The target is an archaeal protein containing a DUF3368 domain, and the sequence used here may be just one domain of it. The site is a helical surface with acidic residues on one side and a stretch of glycines, hydrophobic residues and polar amides on the other.

Target sequence: METLIRRFENSENIDSKVLEEEIVFLAKNLEILRITGKISNDAFLDAGMIQGGLSIISNLLSQGLKTQDVKGQLKRLKDKSIVLGNSYPELDQLIESMR

The starting binder is a nanobody: QVQLVESGGGLVQAGGSLRLSCAVSGRTSILSAVGWFRQAPGKEREFVAGIRLSDDTTYVADSAKGRFTISRDNAKNSVYLQMDSLKPEDTALYYCAALKHFFPGGISNRLAYNYWGQGTQVTVSS

All structures and binding changes here are computed, not measured in the lab. Numbering is sequential along each chain, with no antibody scheme applied. At the start, binder R52 in CDR2 forms a salt bridge with target E31, and CDR3 supplies the rest of the interface. Every swap is in the binder, and each candidate is built from and compared with the working design, the best so far. Swaps carry forward only when they improve on it.

The first candidate is F103N/P104Y/G105V, in CDR3. F103 rests on target G52, P104 lies against target L45 and G48, and G105 has no stable contact. Computed binding goes down sharply, and the nanobody can no longer be placed with confidence. Changing an aromatic, a proline and a glycine in a row may reshape the loop, but no single swap can be blamed.

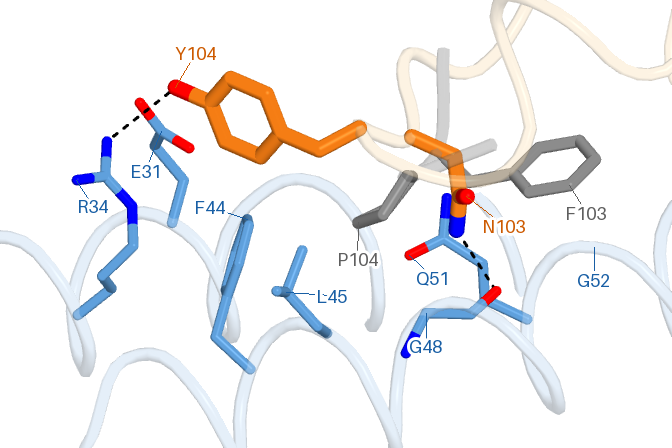
F103N and P104Y near target F44, L45, G48, Q51 and G52, with old side chains in gray, new ones in orange and target residues in blue. Throughout, dashed lines are the polar contacts of just the one model drawn; only those that persist from model to model count as bonds in the text.

F102W enlarges a residue whose backbone hydrogen-bonds to target Q51. This candidate is predicted to bind more tightly and becomes the working design. The tryptophan makes the same backbone bond and adds nothing new, so the contacts do not explain the gain.

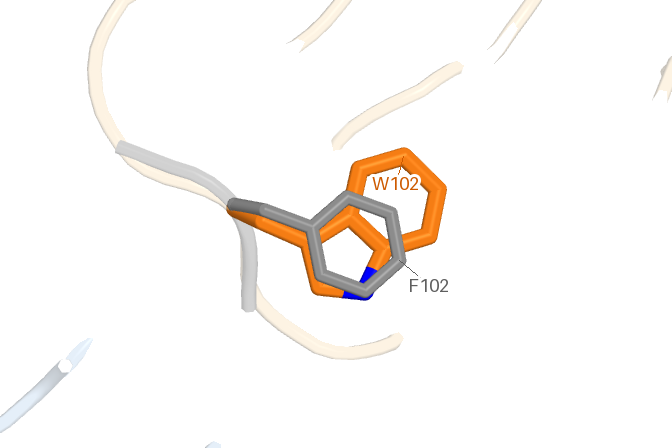
The F102W swap in close-up.

K100T/F103L/L111P alters the salt bridge from K100 to target E20, the packing of F103 on target G52, and the backbone hydrogen bond from L111 to target N59. Predicted affinity is far lower, with no reliable bound arrangement. Threonine cannot replace the charge and proline constrains the backbone, so either could contribute, as could losing the aromatic ring.

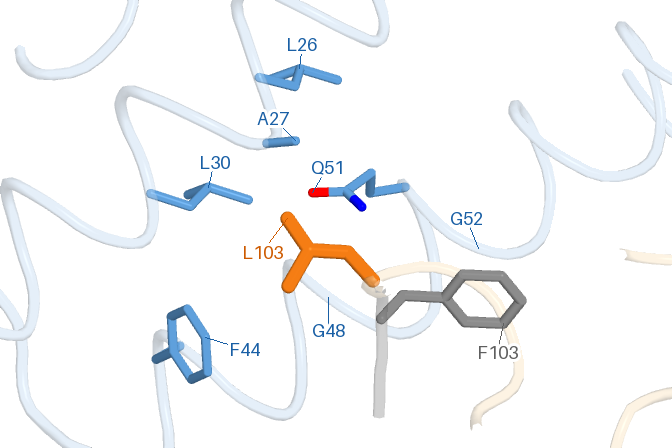
F103L overlaid on the earlier design's pose, near target A27, L30, F44, G48, Q51 and G52.

Next comes F103N/G105V/A112I. F103 still sits on target G52, G105 has no lasting partner, and A112 only grazes target I56 and N59. The combination is predicted to be beneficial and is kept. N103 now hydrogen-bonds to the backbone of target G48, and V105 covers target L45, G48 and M49. I112 lies across target G52, S55 and I56, with a backbone hydrogen bond to target N59.

Elsewhere, binder H101 picks up target V24, while P104 leaves target G48 and Y113 loses its backbone bond to target N59. Glycines leave shallow hollows and accessible backbone on a helix, which probably suits branched side chains and a small hydrogen-bond donor. The credit belongs to the set as a whole.

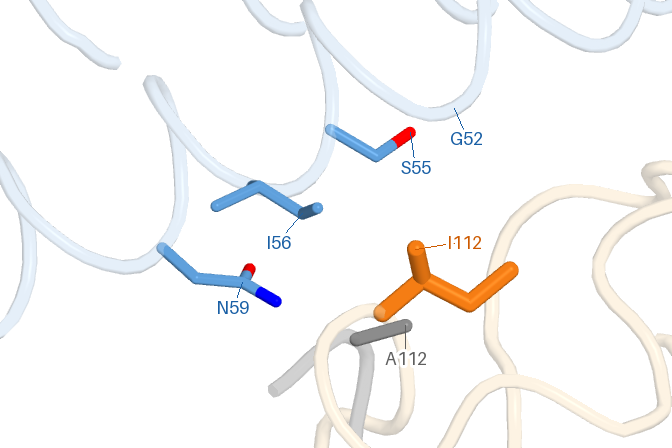
A112I beside target G52, S55, I56 and N59.

W102K puts a flexible, charged side chain on the residue whose backbone bonds to target Q51. The swap is predicted to be very harmful, and no dependable pose emerges. Lysine could make the same backbone bond, so the side chain seems to matter too. Phenylalanine and tryptophan may both support the loop's shape in a way lysine does not.

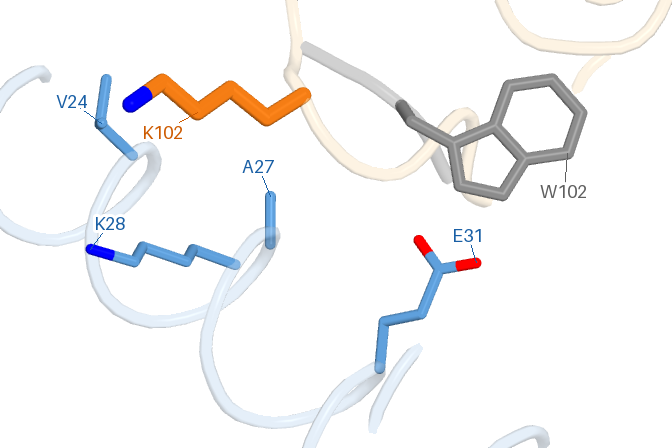
W102K overlaid on the earlier design's pose, with target V24, A27, K28 and E31.

I112Y replaces the isoleucine that spans target G52, S55 and I56 and bonds through its backbone to target N59. This candidate is predicted to bind much more weakly. Tyrosine still meets target G52 and I56 but loses S55 and the N59 bond, although binder N103 gains packing on target G48. The long, flat ring probably fits this shallow patch less closely.

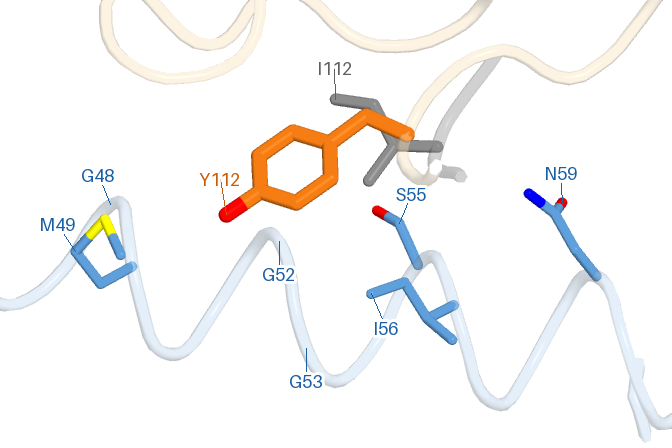
I112Y among target G48, M49, G52, S55, I56 and N59.

V105S puts a small polar residue where valine lies against target L45, G48 and M49. Computed binding goes up, and serine joins the working design. It stays against target G48 and M49 and hydrogen-bonds to the backbone of target L45, while binder I112 loses its backbone bond to target N59. A hydroxyl able to reach the helix backbone appears to be worth more here than extra hydrophobic surface.

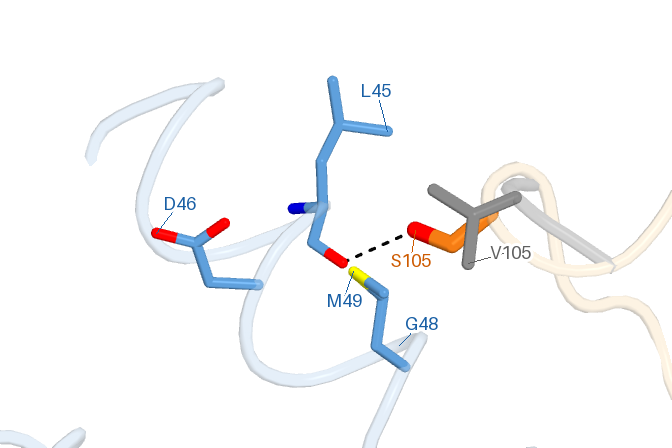
V105S next to target L45, D46, G48 and M49.

S105G restores the starting glycine in place of the serine that bonds to target L45 and touches target G48 and M49. The reversal is predicted to be strongly deleterious. Glycine keeps no consistent contact with the target, so the likely cost is the lost hydrogen bond and packing, perhaps along with a looser loop.

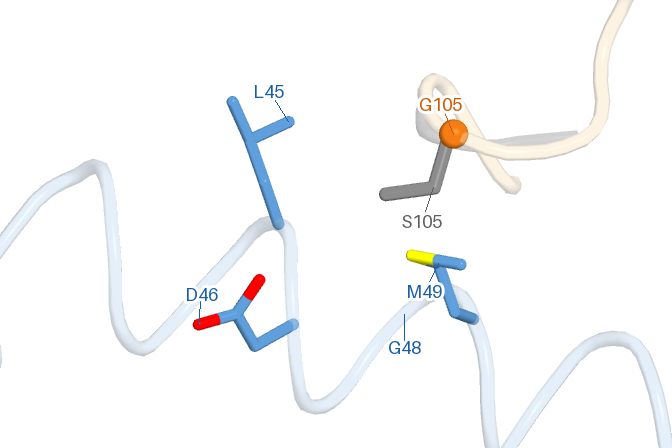
S105G with target L45, D46, G48 and M49.

N114Q lengthens an amide side chain that only brushes target N59. The swap is predicted to be neutral, so asparagine stays. Glutamine does form a hydrogen bond to target N59, but such a bond may gain little over those both groups could make with water.

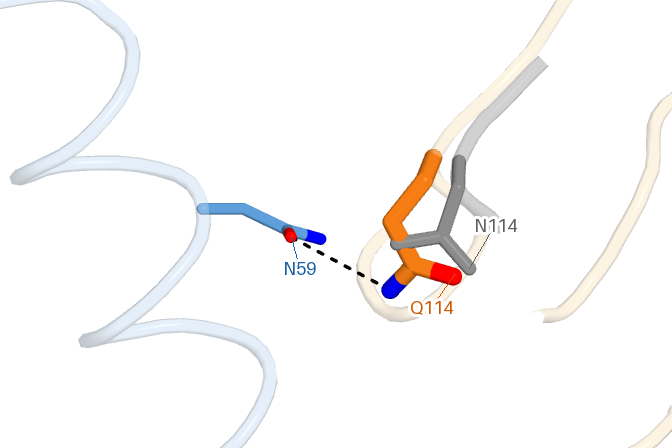
N114Q beside target N59.

N103S/S105T/N114Y changes three polar residues. N103 bonds to the backbone of target G48 and rests on target G48 and Q51, S105 engages target L45, G48 and M49, and N114 hardly reaches target N59. Predicted affinity is much lower.

S103 retains the hydrogen bond but not the packing, and T105 loses its bond and only skims target G48 and M49. Y114 settles against target N59 and S62, and I112 regains its backbone bond to target N59. The losses around target G48 seem to outweigh these gains, though the swaps cannot be separated.

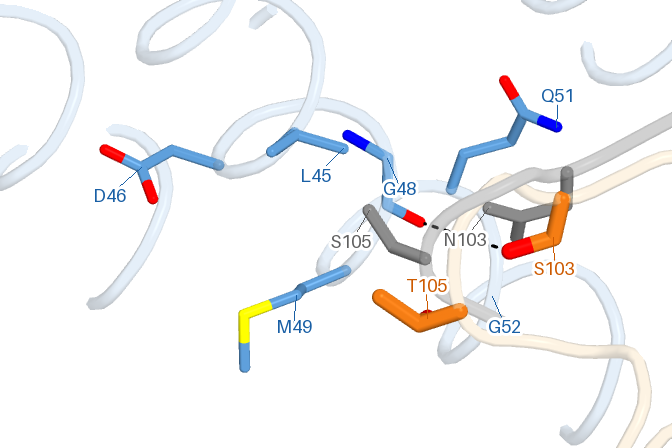
S105T and N103S near target L45, G48, M49, Q51 and G52.

P104Y, now on its own, replaces a proline lying against target F44 and L45. It is predicted to be helpful and is carried forward. Tyrosine has the same partners, and binder I112 recovers its backbone bond to target N59. An aromatic ring plausibly covers this hydrophobic pair more fully. The same swap was in the first candidate, so a poor result for a combination need not rule out its parts in another background.

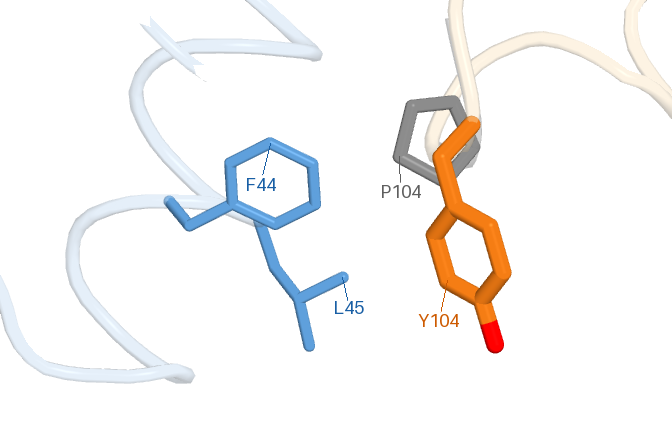
P104Y against target F44 and L45.

I112L moves the branch point of the side chain that sits on target G52, S55 and I56, at a residue again backbone-bonded to target N59. Computed binding goes down steeply. Like tyrosine, leucine keeps target G52 and I56 but gives up S55 and the N59 bond. Binder H101 also parts from target V24, and N103 from target Q51. Since the two isomers are similarly hydrophobic, shape is the likely issue.

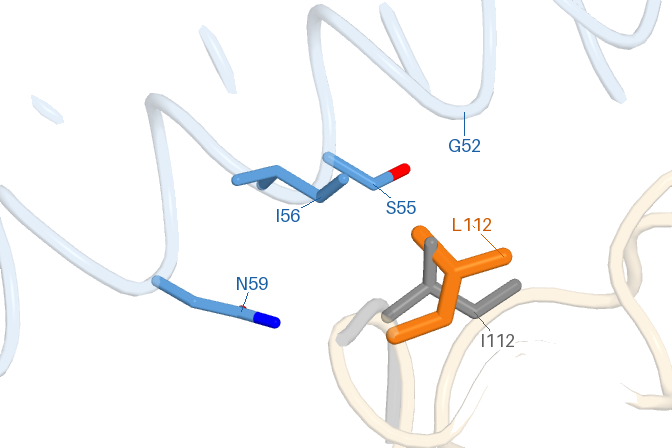
I112L alongside target G52, S55, I56 and N59.

Y113N shrinks a residue that has only a glancing contact with target N59. The candidate is predicted to bind far more weakly, and its placement becomes uncertain. So slight a contact cannot explain this; the tyrosine may instead brace CDR3 against the body of the nanobody.

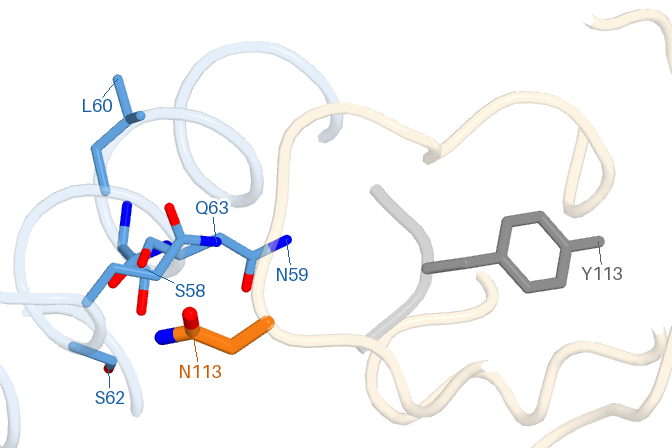
Y113N overlaid on the earlier design's pose, with target S58, N59, L60, S62 and Q63.

In CDR2, R52Y exchanges the arginine that pairs with target E31 for an aromatic. This is predicted to be highly deleterious, leaving no convincing model of the complex. Neutral tyrosine cannot form the salt bridge, which suggests that this charge pair is an important anchor outside CDR3.

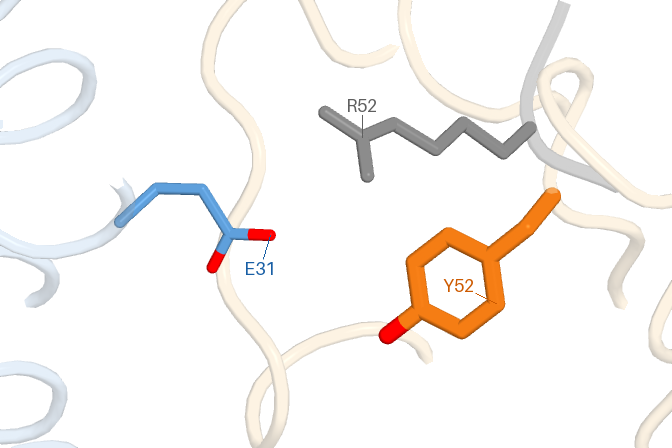
Binder R52Y beside target E31.

N114D turns an amide into an acid at a position that, in the current working design, hydrogen-bonds to target N59. Predicted affinity is markedly lower. The nanobody shifts on the target, and aspartate finds no steady partner. Unlike asparagine and glutamine, its side chain cannot donate a hydrogen bond, and its negative charge may also be unwelcome.

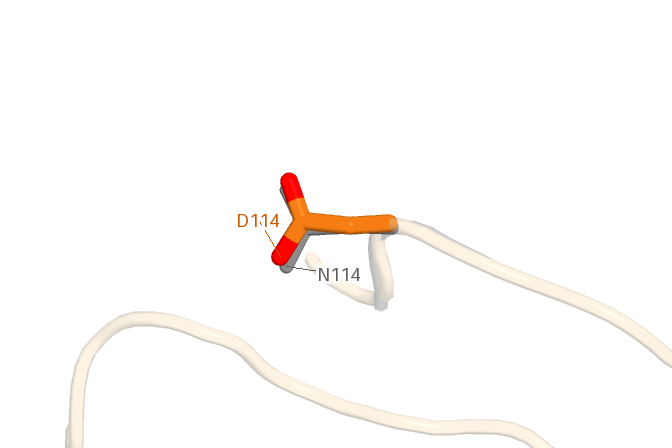
N114D, with the earlier binder overlaid on the candidate's pose.

Y113V puts a compact hydrophobic residue in place of the tyrosine that just grazes target N59. Computed binding goes down a long way, with no trustworthy pose. Neither valine nor asparagine stands in for the ring, which fits a structural role without proving one.

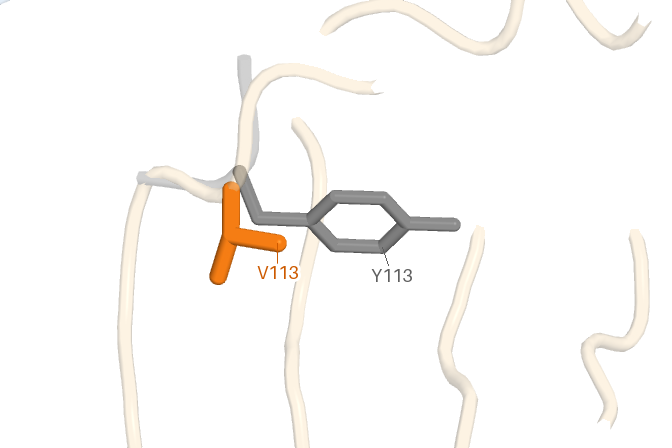
Y113V overlaid on the earlier design's pose.

H101G/N103H/L111S reaches across the site. H101 hydrogen-bonds to target E20 and nestles against target E20, I23 and V24. N103 bonds to the backbone of target G48 and touches target Q51, while L111 lies on target I56 with a backbone bond to target N59. The set is predicted to be very harmful, and the binding mode is unresolved. Lost packing at 101 and 111 or crowding at 103 could each be responsible.

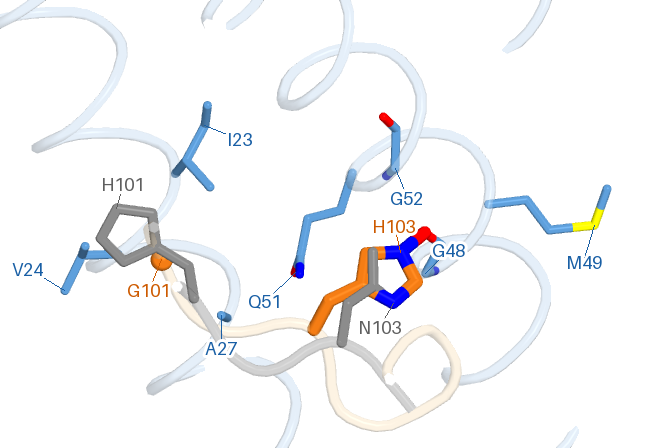
N103H and H101G near target I23, V24, A27, G48, Q51 and G52.

K100L/Y113D/N114R changes the lysine paired with target E20, the tyrosine that skims target N59, and the asparagine that hydrogen-bonds to that same residue. This candidate is predicted to bind much more weakly and cannot be positioned reliably. Losing the salt bridge may matter, but other swaps at 113 were costly on their own, so this does not isolate the lysine's contribution.

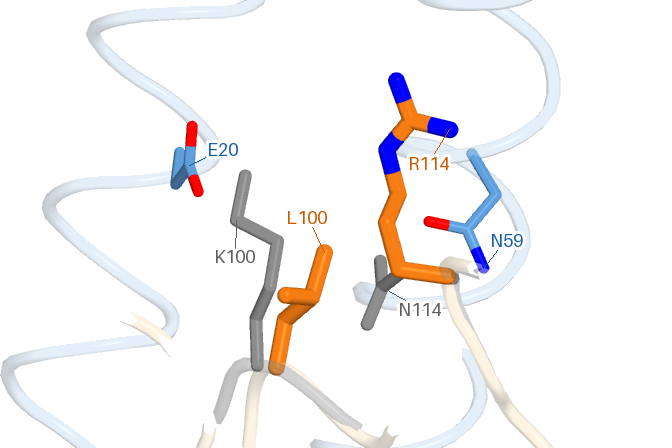
N114R and K100L overlaid on the earlier design's pose, with target E20 and N59.

I112H brings a polar ring to where isoleucine covers target G52, S55 and I56 and makes its backbone bond to target N59. Predicted affinity is far lower, and no clear pose remains. Together with tyrosine and leucine, this suggests that the patch selects for isoleucine's compact shape, branched close to the backbone.

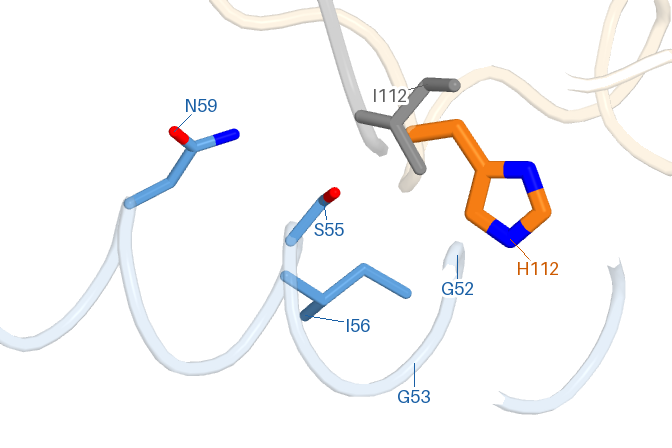
I112H among target G52, G53, S55, I56 and N59.

The best design overall carries F102W/F103N/P104Y/G105S/A112I. It is predicted to bind far more tightly than the starting nanobody, and its interface is modelled with confidence.

Final sequence: QVQLVESGGGLVQAGGSLRLSCAVSGRTSILSAVGWFRQAPGKEREFVAGIRLSDDTTYVADSAKGRFTISRDNAKNSVYLQMDSLKPEDTALYYCAALKHWNYSGISNRLIYNYWGQGTQVTVSS

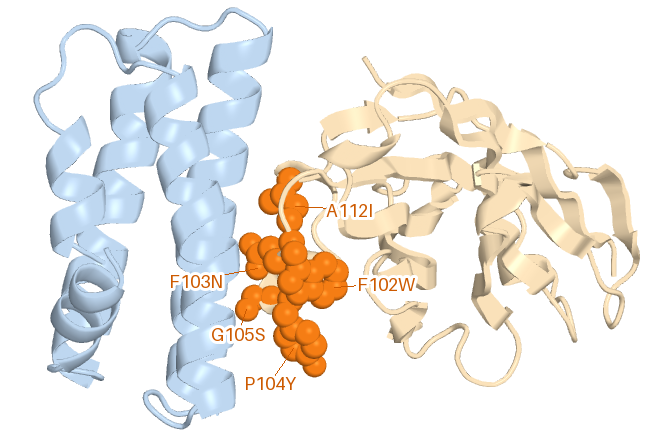
The whole final complex, with the target in pale blue, the binder in pale orange and side chains that differ from the start as orange spheres.

Against this target, the predictions favor a binder that meets the acidic side with positive charge and fits closely along the glycine-bearing helix. Binder R52 pairs with target E31 and K100 with target E20, while H101 bonds to target E20 and covers target I23 and V24. Of these binder positions, only R52 was tested alone.

Along the helix, they favor an aromatic at binder 102, preferably tryptophan, with its backbone bonded to target Q51, and a tyrosine at 104 over target F44 and L45. Small hydrogen-bond donors, N103 and S105, reach the backbone of target G48 and L45 respectively, with the clearer evidence for serine. Binder L111 and I112 cover the area around target I56 and bond through their backbones to target N59, which either amide at 114 can also engage.

The predictions argue against tyrosine at binder 52, lysine at 102, glycine at 105, aspartate at 114, and leucine, tyrosine or histidine at 112. They also favor keeping binder Y113, even though it scarcely meets the target.